The site on this target, a response regulatory domain-containing protein from unclassified Chloroflexota, mixes hydrophobic helical surface with charged side chains and loop backbone. A binder must cover the former without stranding polar groups away from water. All structures and binding changes here are computed, and none is confirmed by measurement.

Target: MIKLMIADDDAKVRSAINLLLDQDRACWQVIAEVRNVNELFLMVEQENPQLLLLDWELPEECCGDKRPPYFCLKDRIHHLREINPNLYIIVLSSKPQVKSEAMEAGANSFVSKGDPPEIFLNALYTICEKPSEYLIGPSKKKSAYGNFAPILL

Starting binder: MKVTRESIEELFSRYPWVKEQAEIVMRKRGISFDEFVELLKEVAEALGGFSLMGLLLFLIDRYKKPGEEEPSEEAKEEFARTLDKLLKIAE

Folding the sequences together gives this model.
């Protein structure tokens, strides 16, 4: 079961996403929904999702009124990767023309909300069919200084 | 494809079991067919860019198994509940 989080401030959009996901629950489980950047960072750290559906225009307080959305998204994704380097991020937007900017900001994938629902679900099924190619477990993989409990014995 | 009276009528003609389930939903809500179409248009506006007609065709295909004319009675009931949830998006 892939642990999935939804980040979008529009409750009606989140309801539509849940309706689509409910049509096939064999592979994923929505573990949290967040409405703003503060909730996003907190819940990603607490719940360790494997997959994040991230709205291009998720509200935040620290982005500044004059910054273009691309820079807010880039900083946001950078922070998410500091929390969870293996988080798979699909950016959603009603503006299909921002795809290249979303990918440059660090998204793993992009789906336009105006696309047929099959495109959205096929992106998820692709991950579901080959999770090891796209996802690494939610727990961090320690490396250089990692030294958790040696398992003696 | 846009949500119009004509496109919904075509959908019902192609899938008579869908028409039957939609009529159950309409009766429970106390709405006419024209009111049902207008509600679907409101849902389409509320979906934030997602295609409502695409969603409807996806749901129909999900419940209709290949090689069968109609889904089971249990699947039809589930479709009607899903359709009702879809309409609630506009509320």
């Amino acid at each position: 079961m892939i642990k999935l989080m939804i980040a979008d401030d529009d409750a009606k959009v989140r309801s539509a996403i849940n309706l689509l996901l409910d049509q096939d629950r064999a592979c994923w489980q929505v573990i949290a929904e967040v409405r703003n950047v503060n909730e996003l960072f907190l819940m990603v750290e607490q719940e360790n999702p494997q997959l994040l559906l991230l709205d291009w225009e998720l509200p935040e307080e620290c982005c500044g009124d004059k910054r273009p959305p691309y820079f807010c998204l880039k900083d946001r994704i950078h922070h998410l990767r500091e929390i969870n380097p293996n988080l798979y991020i699909i950016v959603l937007s009603s503006k299909p023309q921002v795809k290249s900017e979303a990918m440059e900001a660090g998204a793993n994938s992009f789906v336009s909300k105006g696309d047929p629902p099959e495109i959205f679900l096929n992106a998820l099924y692709t991950i579901c069919e080959k999770p090891s190619e796209y996802l690494i477990g939610p727990s961090k993989k320690k490396s250089a200084y990692g030294n958790f409990a040696p398992i003696l014995l | 494809m846009k949500v119009t009276r004509e496109s919904i009528e075509e959908l019902f003609s192609r899938y008579p079991w869908v028409k039957e389930q939609a009529e159950i939903v309409m009766r429970k809500r106390g709405i006419s067919f024209d009111e049902f179409v207008e509600l679907l248009k409101e849902v389409a506006e509320a979906l934030g860019g997602f295609s409502l007609m695409g969603l409807l065709l996806f749901l129909i295909d999900r419940y209709k198994k290949p090689g069968e004319e109609e889904p089971s009675e249990e699947a039809k009931e589930e479709f009607a509940r899903t359709l009702d949830k879809l309409l609630k998006i506009a509320e």

Each mutant derives from the parent, the best design so far. Replaced residues are the binder's, and their contact partners are the target's.

## Mutant 1

Tyrosine goes in place of both Phe50, which contacts Ile17 and hydrogen-bonds backbone to backbone with Lys113, and Arg62, which hydrogen-bonds to the Gln23 backbone. Predicted affinity following these replacements turns out lower. No reliable pose emerges; a buried hydroxyl or the lost arginine bond could be responsible.

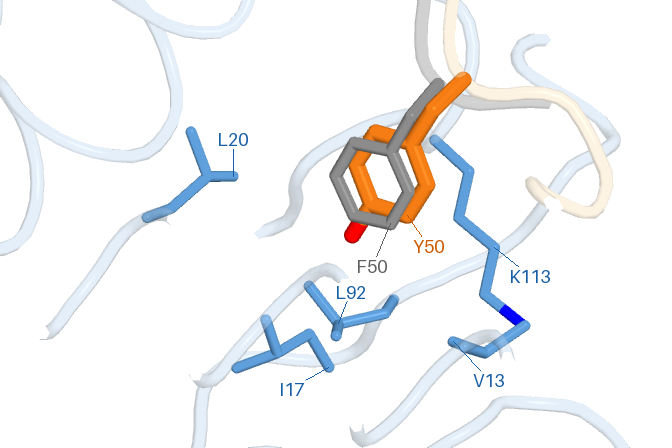
Tyrosine in place of Phe50 near Ile17 and Lys113, with the old side chain gray, the new orange and target residues blue. Throughout, dashed lines are the polar contacts of just the one model drawn; a bond that most other predictions lack is treated as absent in the text.

## Mutant 2

Alanine stands in place of Gly54, which grazes Pro117 and Glu118, and phenylalanine in place of Leu59, which contacts Leu19 and Gln23. Owing to this pair, the modelled complex strengthens, and both are carried forward. Ala54 meets Pro117, and Phe59 keeps the leucine's partners. Binder Phe58 gains Leu20 and Pro117, and binder Lys85 gains Leu19. Broader hydrophobic packing probably outweighs the lost hydrogen bond from binder Tyr63 to Gln23.

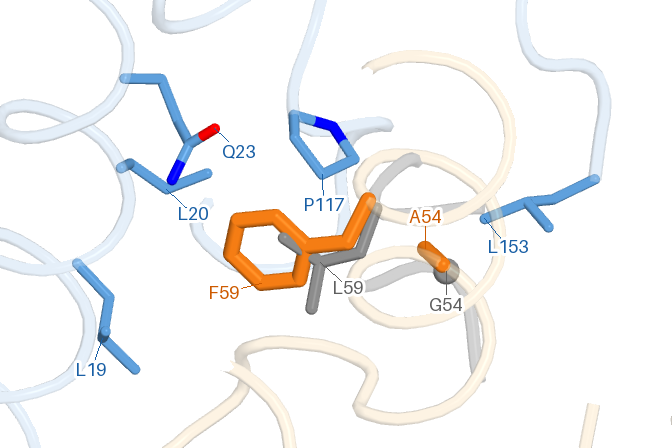
Phenylalanine in place of Leu59 and alanine in place of Gly54, with the old binder superposed, near Leu19, Gln23 and Pro117.

## Mutant 3

Leucine goes in place of Gly48, which brushes Val13, Ser94 and Lys113, and serine in place of Asp61, which brushes Ile151. This variant's predicted engagement with the target fades. Leu48 only skims Lys113 and Ser61 has no lasting partner, so the added bulk apparently buys no packing.

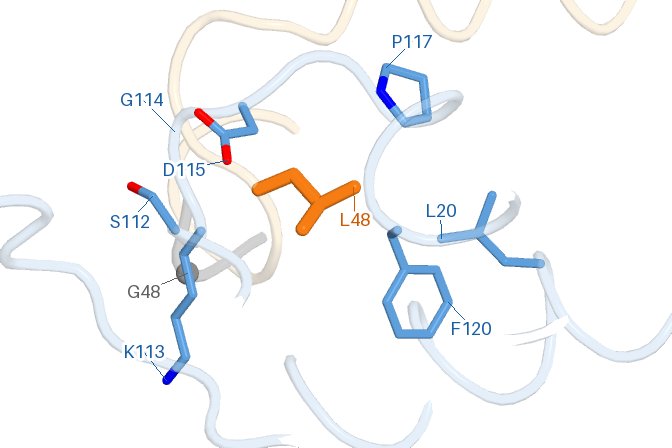
Leucine in place of Gly48, with the old binder superposed, near Lys113 and Gly114.

## Mutant 4

Lysine stands in place of the lightly contacting Gly48, and arginine in place of Lys85, which rests on Leu19. Predicted affinity turns out about unchanged, and the parent stays. Lys48 grazes Asp10, Ser94 and Lys113. Arg85 keeps Leu19 and adds a salt bridge to Asp22, perhaps offset by binder Leu55 losing Pro117.

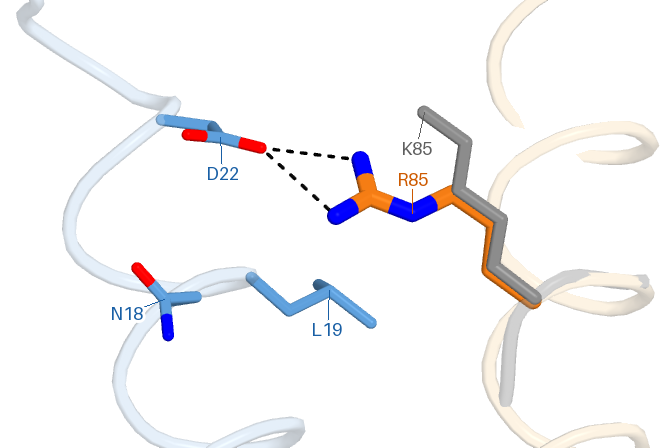
Arginine in place of Lys85 near Leu19 and Asp22.

## Mutant 5

Alanine goes in place of Pro66, which has no stable partner, and proline in place of Leu86, which contacts Leu19. Owing to these replacements, the modelled complex weakens sharply. The pose becomes uncertain, plausibly because proline, lacking an amide hydrogen, disrupts the binder's fifth helix.

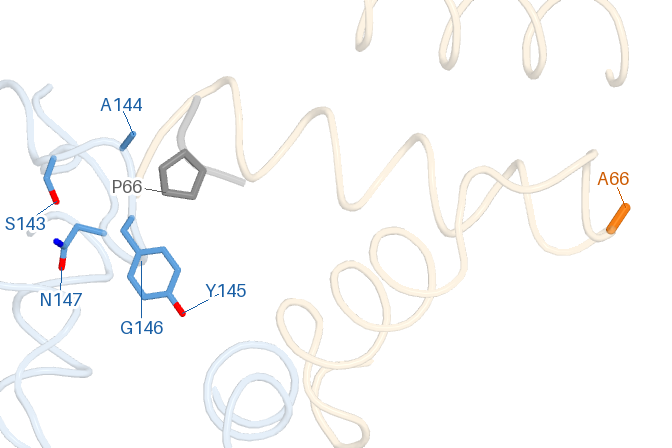
Alanine in place of Pro66, superposed on the parent's pose, near target residues Ser143 to Asn147.

## Mutant 6

Leucine stands in place of Phe58, which covers Leu20, Gln23, Pro117 and Leu121. The variant's engagement likely fades. Leu58 touches Pro117, Glu118 and Leu121 but loses Leu20 and Gln23, suggesting that it cannot span the surface the ring covers.

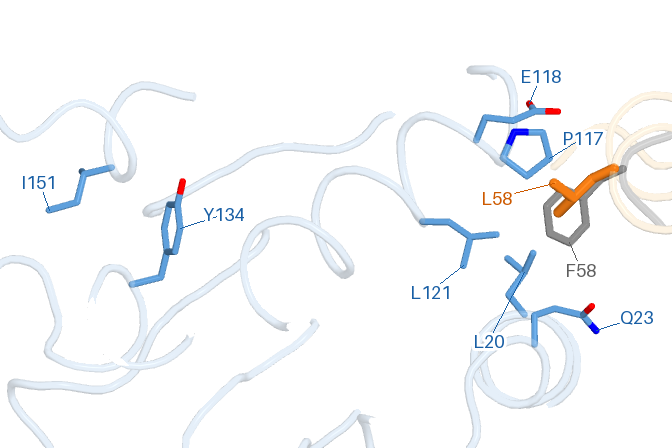
Leucine in place of Phe58 among Leu20, Gln23, Pro117 and Leu121.

## Mutant 7

Isoleucine goes in place of Phe59, which lies against Leu19 and Gln23, and lysine in place of Glu91, which grazes Lys12. Predicted affinity turns out much lower. No dependable pose is found; losing the ring or bringing positive charge near Lys12 may contribute.

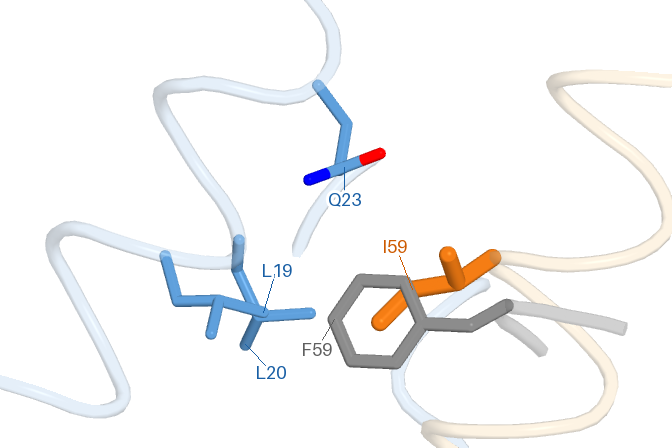
Isoleucine in place of Phe59 near Leu19, Leu20 and Gln23.

## Mutant 8

Tyrosine stands in place of Phe59, again beside Leu19 and Gln23, and leucine in place of Ala90, whose backbone hydrogen-bonds to Lys12. Owing to this pair, the modelled complex strengthens, and both enter the parent.

Tyr59 hydrogen-bonds to the Leu19 backbone, Leu90 only brushes Lys12, and binder Phe50 gains Leu20. Binder Gly49 loses its backbone bond to Gly114, while binder Phe58 and Arg62 lose, respectively, packing and a backbone bond with Gln23. A ring that also offers a hydroxyl may suit this spot, although neither replacement is tested alone.

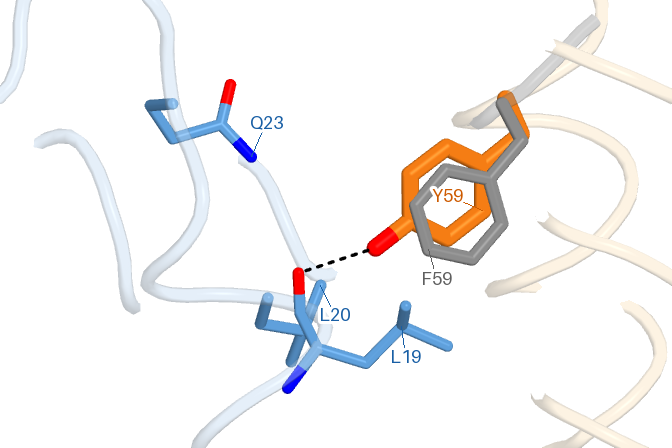
Tyrosine in place of Phe59 near Leu19, Leu20 and Gln23.

## Mutant 9

Valine goes in place of Phe50, which contacts Val13, Ile17, Leu20 and Lys113, and methionine in place of Lys85, on Leu19. The variant's engagement likely fades steeply. Its placement is unresolved, and valine may be too short to fill the ring's hydrophobic site, though methionine could share responsibility.

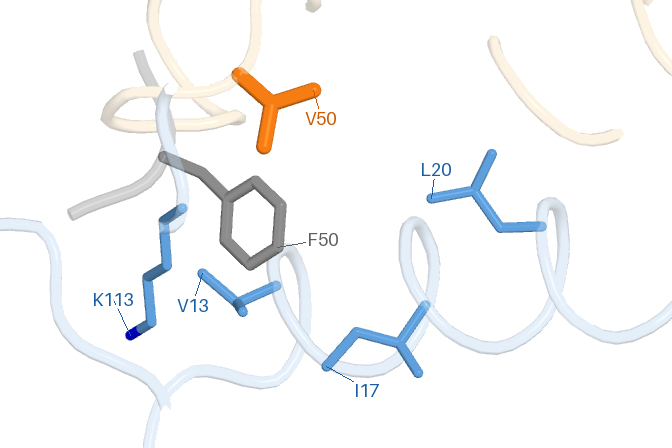
Valine in place of Phe50 among Val13, Ile17, Leu20 and Lys113.

## Mutant 10

Histidine stands in place of Arg62, now only skimming Asp22, Gln23 and Asp24, and arginine in place of Leu86, on Leu19. Predicted affinity turns out far lower. No credible pose remains, possibly because a charge displaces nonpolar packing on Leu19, or because histidine offers the aspartates less attraction.

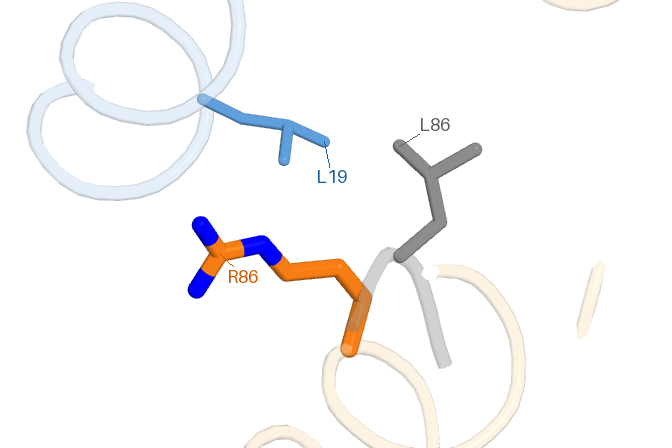
Arginine in place of Leu86, superposed on the parent's pose, near Leu19.

## Mutant 11

Leucine goes in place of Ser51, a loop residue that grazes Lys113. Owing to this replacement, the modelled complex weakens greatly. The pose is indeterminate. Serine's slight contact does not explain this, but leucine may crowd the loop carrying binder Phe50.

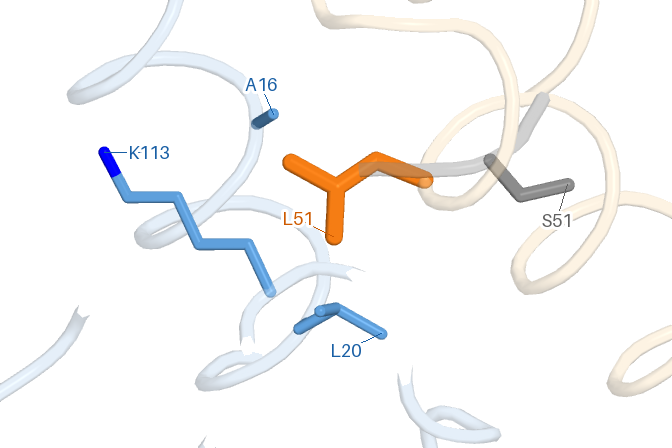
Leucine in place of Ser51, superposed on the parent's pose, near Ala16, Leu20 and Lys113.

## Mutant 12

Leucine stands in place of Phe58, which in this parent covers Leu20, Pro117, Glu118 and Leu121. The variant's engagement likely fades markedly. This time no trustworthy pose emerges, consistent with a need for the ring's breadth.

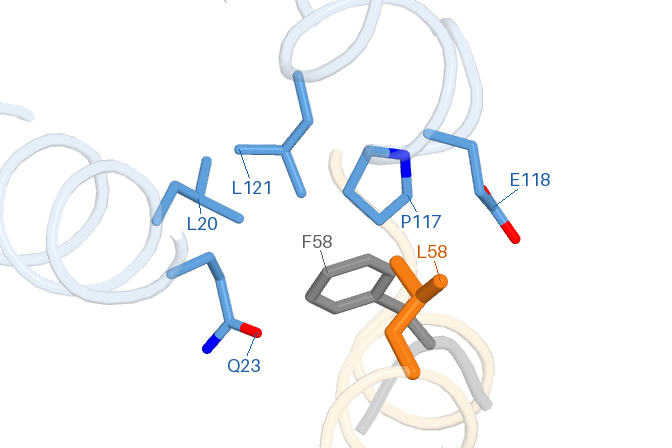
Leucine in place of Phe58 near Leu20, Pro117, Glu118 and Leu121.

## Mutant 13

Leucine alone goes in place of Gly48, which brushes Val13, Ser94 and Lys113. Predicted affinity turns out much lower. The binder finds no settled position. Since lysine is tolerated here in mutant 4, leucine's branching or hydrophobicity may matter more than size.

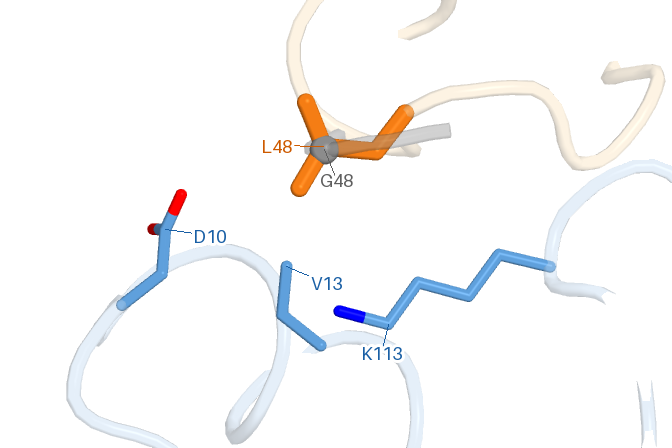
Leucine in place of Gly48 near Asp10, Val13 and Lys113.

## Mutant 14

Arginine stands in place of Ala46, which sits against Lys12. Owing to this replacement, the modelled complex weakens severely. No reliable pose results, and a long cationic side chain plausibly crowds and repels the lysine.

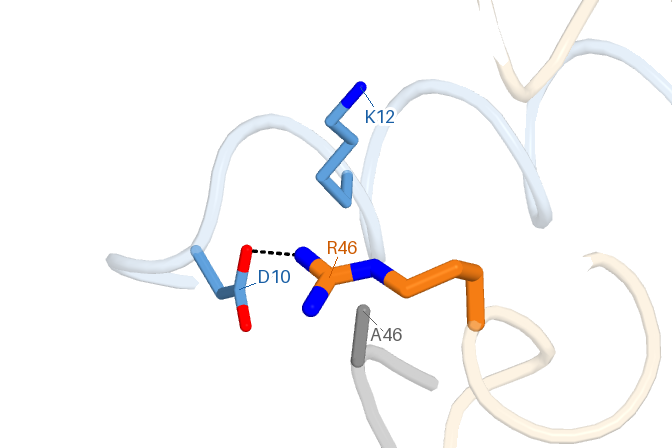
Arginine in place of Ala46 near Asp10 and Lys12.

## Mutant 15

Tryptophan goes in place of Phe58, on Leu20, Pro117, Glu118 and Leu121. The variant's engagement likely fades sharply. The pose is uncertain. With leucine also disfavored, this site seems to select phenylalanine's shape, and the larger indole may not fit.

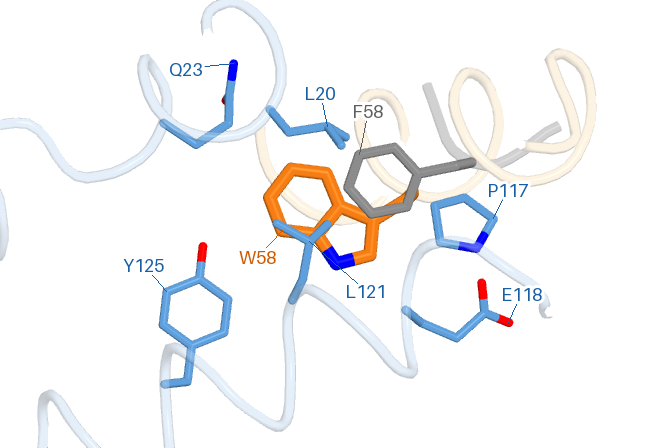
Tryptophan in place of Phe58 near Leu20, Pro117, Glu118 and Leu121.

## Mutant 16

Isoleucine stands in place of Leu55, which contacts Leu20 and Pro117. Predicted affinity turns out higher, and the replacement is carried forward. Ile55 keeps only Leu20, which binder Tyr59 gains and binder Phe58 loses. The shifted branch may improve packing around Leu20, though the contacts alone do not explain the gain.

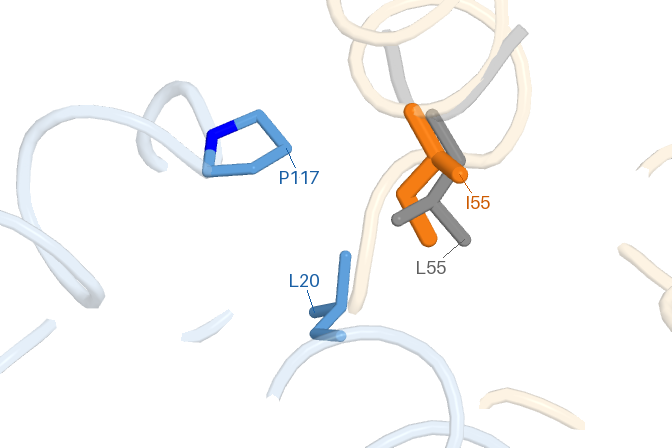
Isoleucine in place of Leu55 near Leu20 and Pro117.

## Mutant 17

In the new parent, leucine goes in place of Gly48, still grazing Val13, Ser94 and Lys113. Owing to this replacement, the modelled complex weakens greatly. Again no dependable pose appears, suggesting that the loop's mismatch with leucine persists.

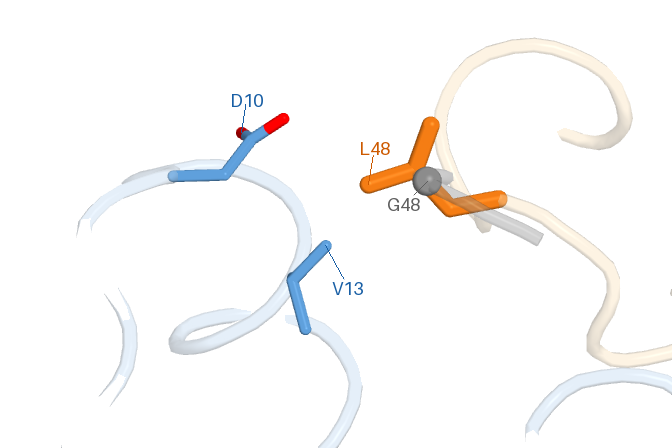
Leucine in place of Gly48 near Asp10 and Val13.

## Mutant 18

Leucine stands in place of Phe58, now touching Pro117, Glu118 and Leu121. The variant's engagement likely fades steeply. Its placement is unresolved, so the ring appears important even without its Leu20 contact.

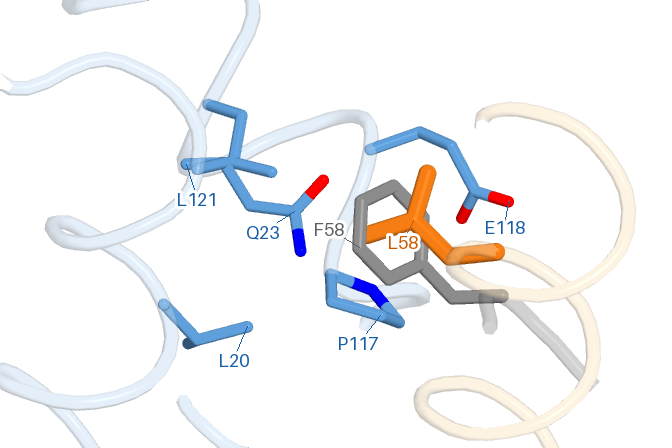
Leucine in place of Phe58 near Pro117, Glu118 and Leu121.

## What the predictions favor

Mutant 16 is the best design overall, carrying Ala54, Ile55, Tyr59 and Leu90. It has a confidently modelled interface and is predicted to bind far better than the starting design.

Final binder: MKVTRESIEELFSRYPWVKEQAEIVMRKRGISFDEFVELLKEVAEALGGFSLMAILLFYIDRYKKPGEEEPSEEAKEEFARTLDKLLKILE

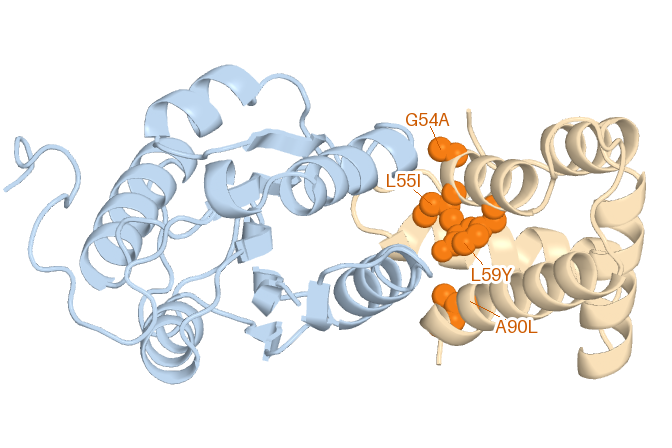
The final complex, with the target pale blue, the binder pale orange and side chains that differ from the start as orange spheres.

The predictions favor closely fitted hydrophobic side chains: binder Phe50 against target Val13, Ile17, Leu20 and Lys113, and binder Phe58 against target Pro117, Glu118 and Leu121. Binder Ile55 and Tyr59 cover target Leu20, with the tyrosine also bonding to the Leu19 backbone. Binder Lys85 and Leu86 rest on target Leu19, and binder Ile89 on target Lys12, Ser15 and Ala16. Hydrogen bonds from binder Gly49 to target Gly114 and binder Arg62 to target Gln23 complete the interface, although binder Asp61 remains near the like-charged target Glu118.

Small residues are favored at binder positions 46 and 51. The predictions argue against arginine at 46, leucine at 48 or 51, and leucine or tryptophan at 58. Less certainly, because they come only in pairs, they disfavor tyrosine or valine at 50, isoleucine at 59, tyrosine or histidine at 62, and proline or arginine at 86.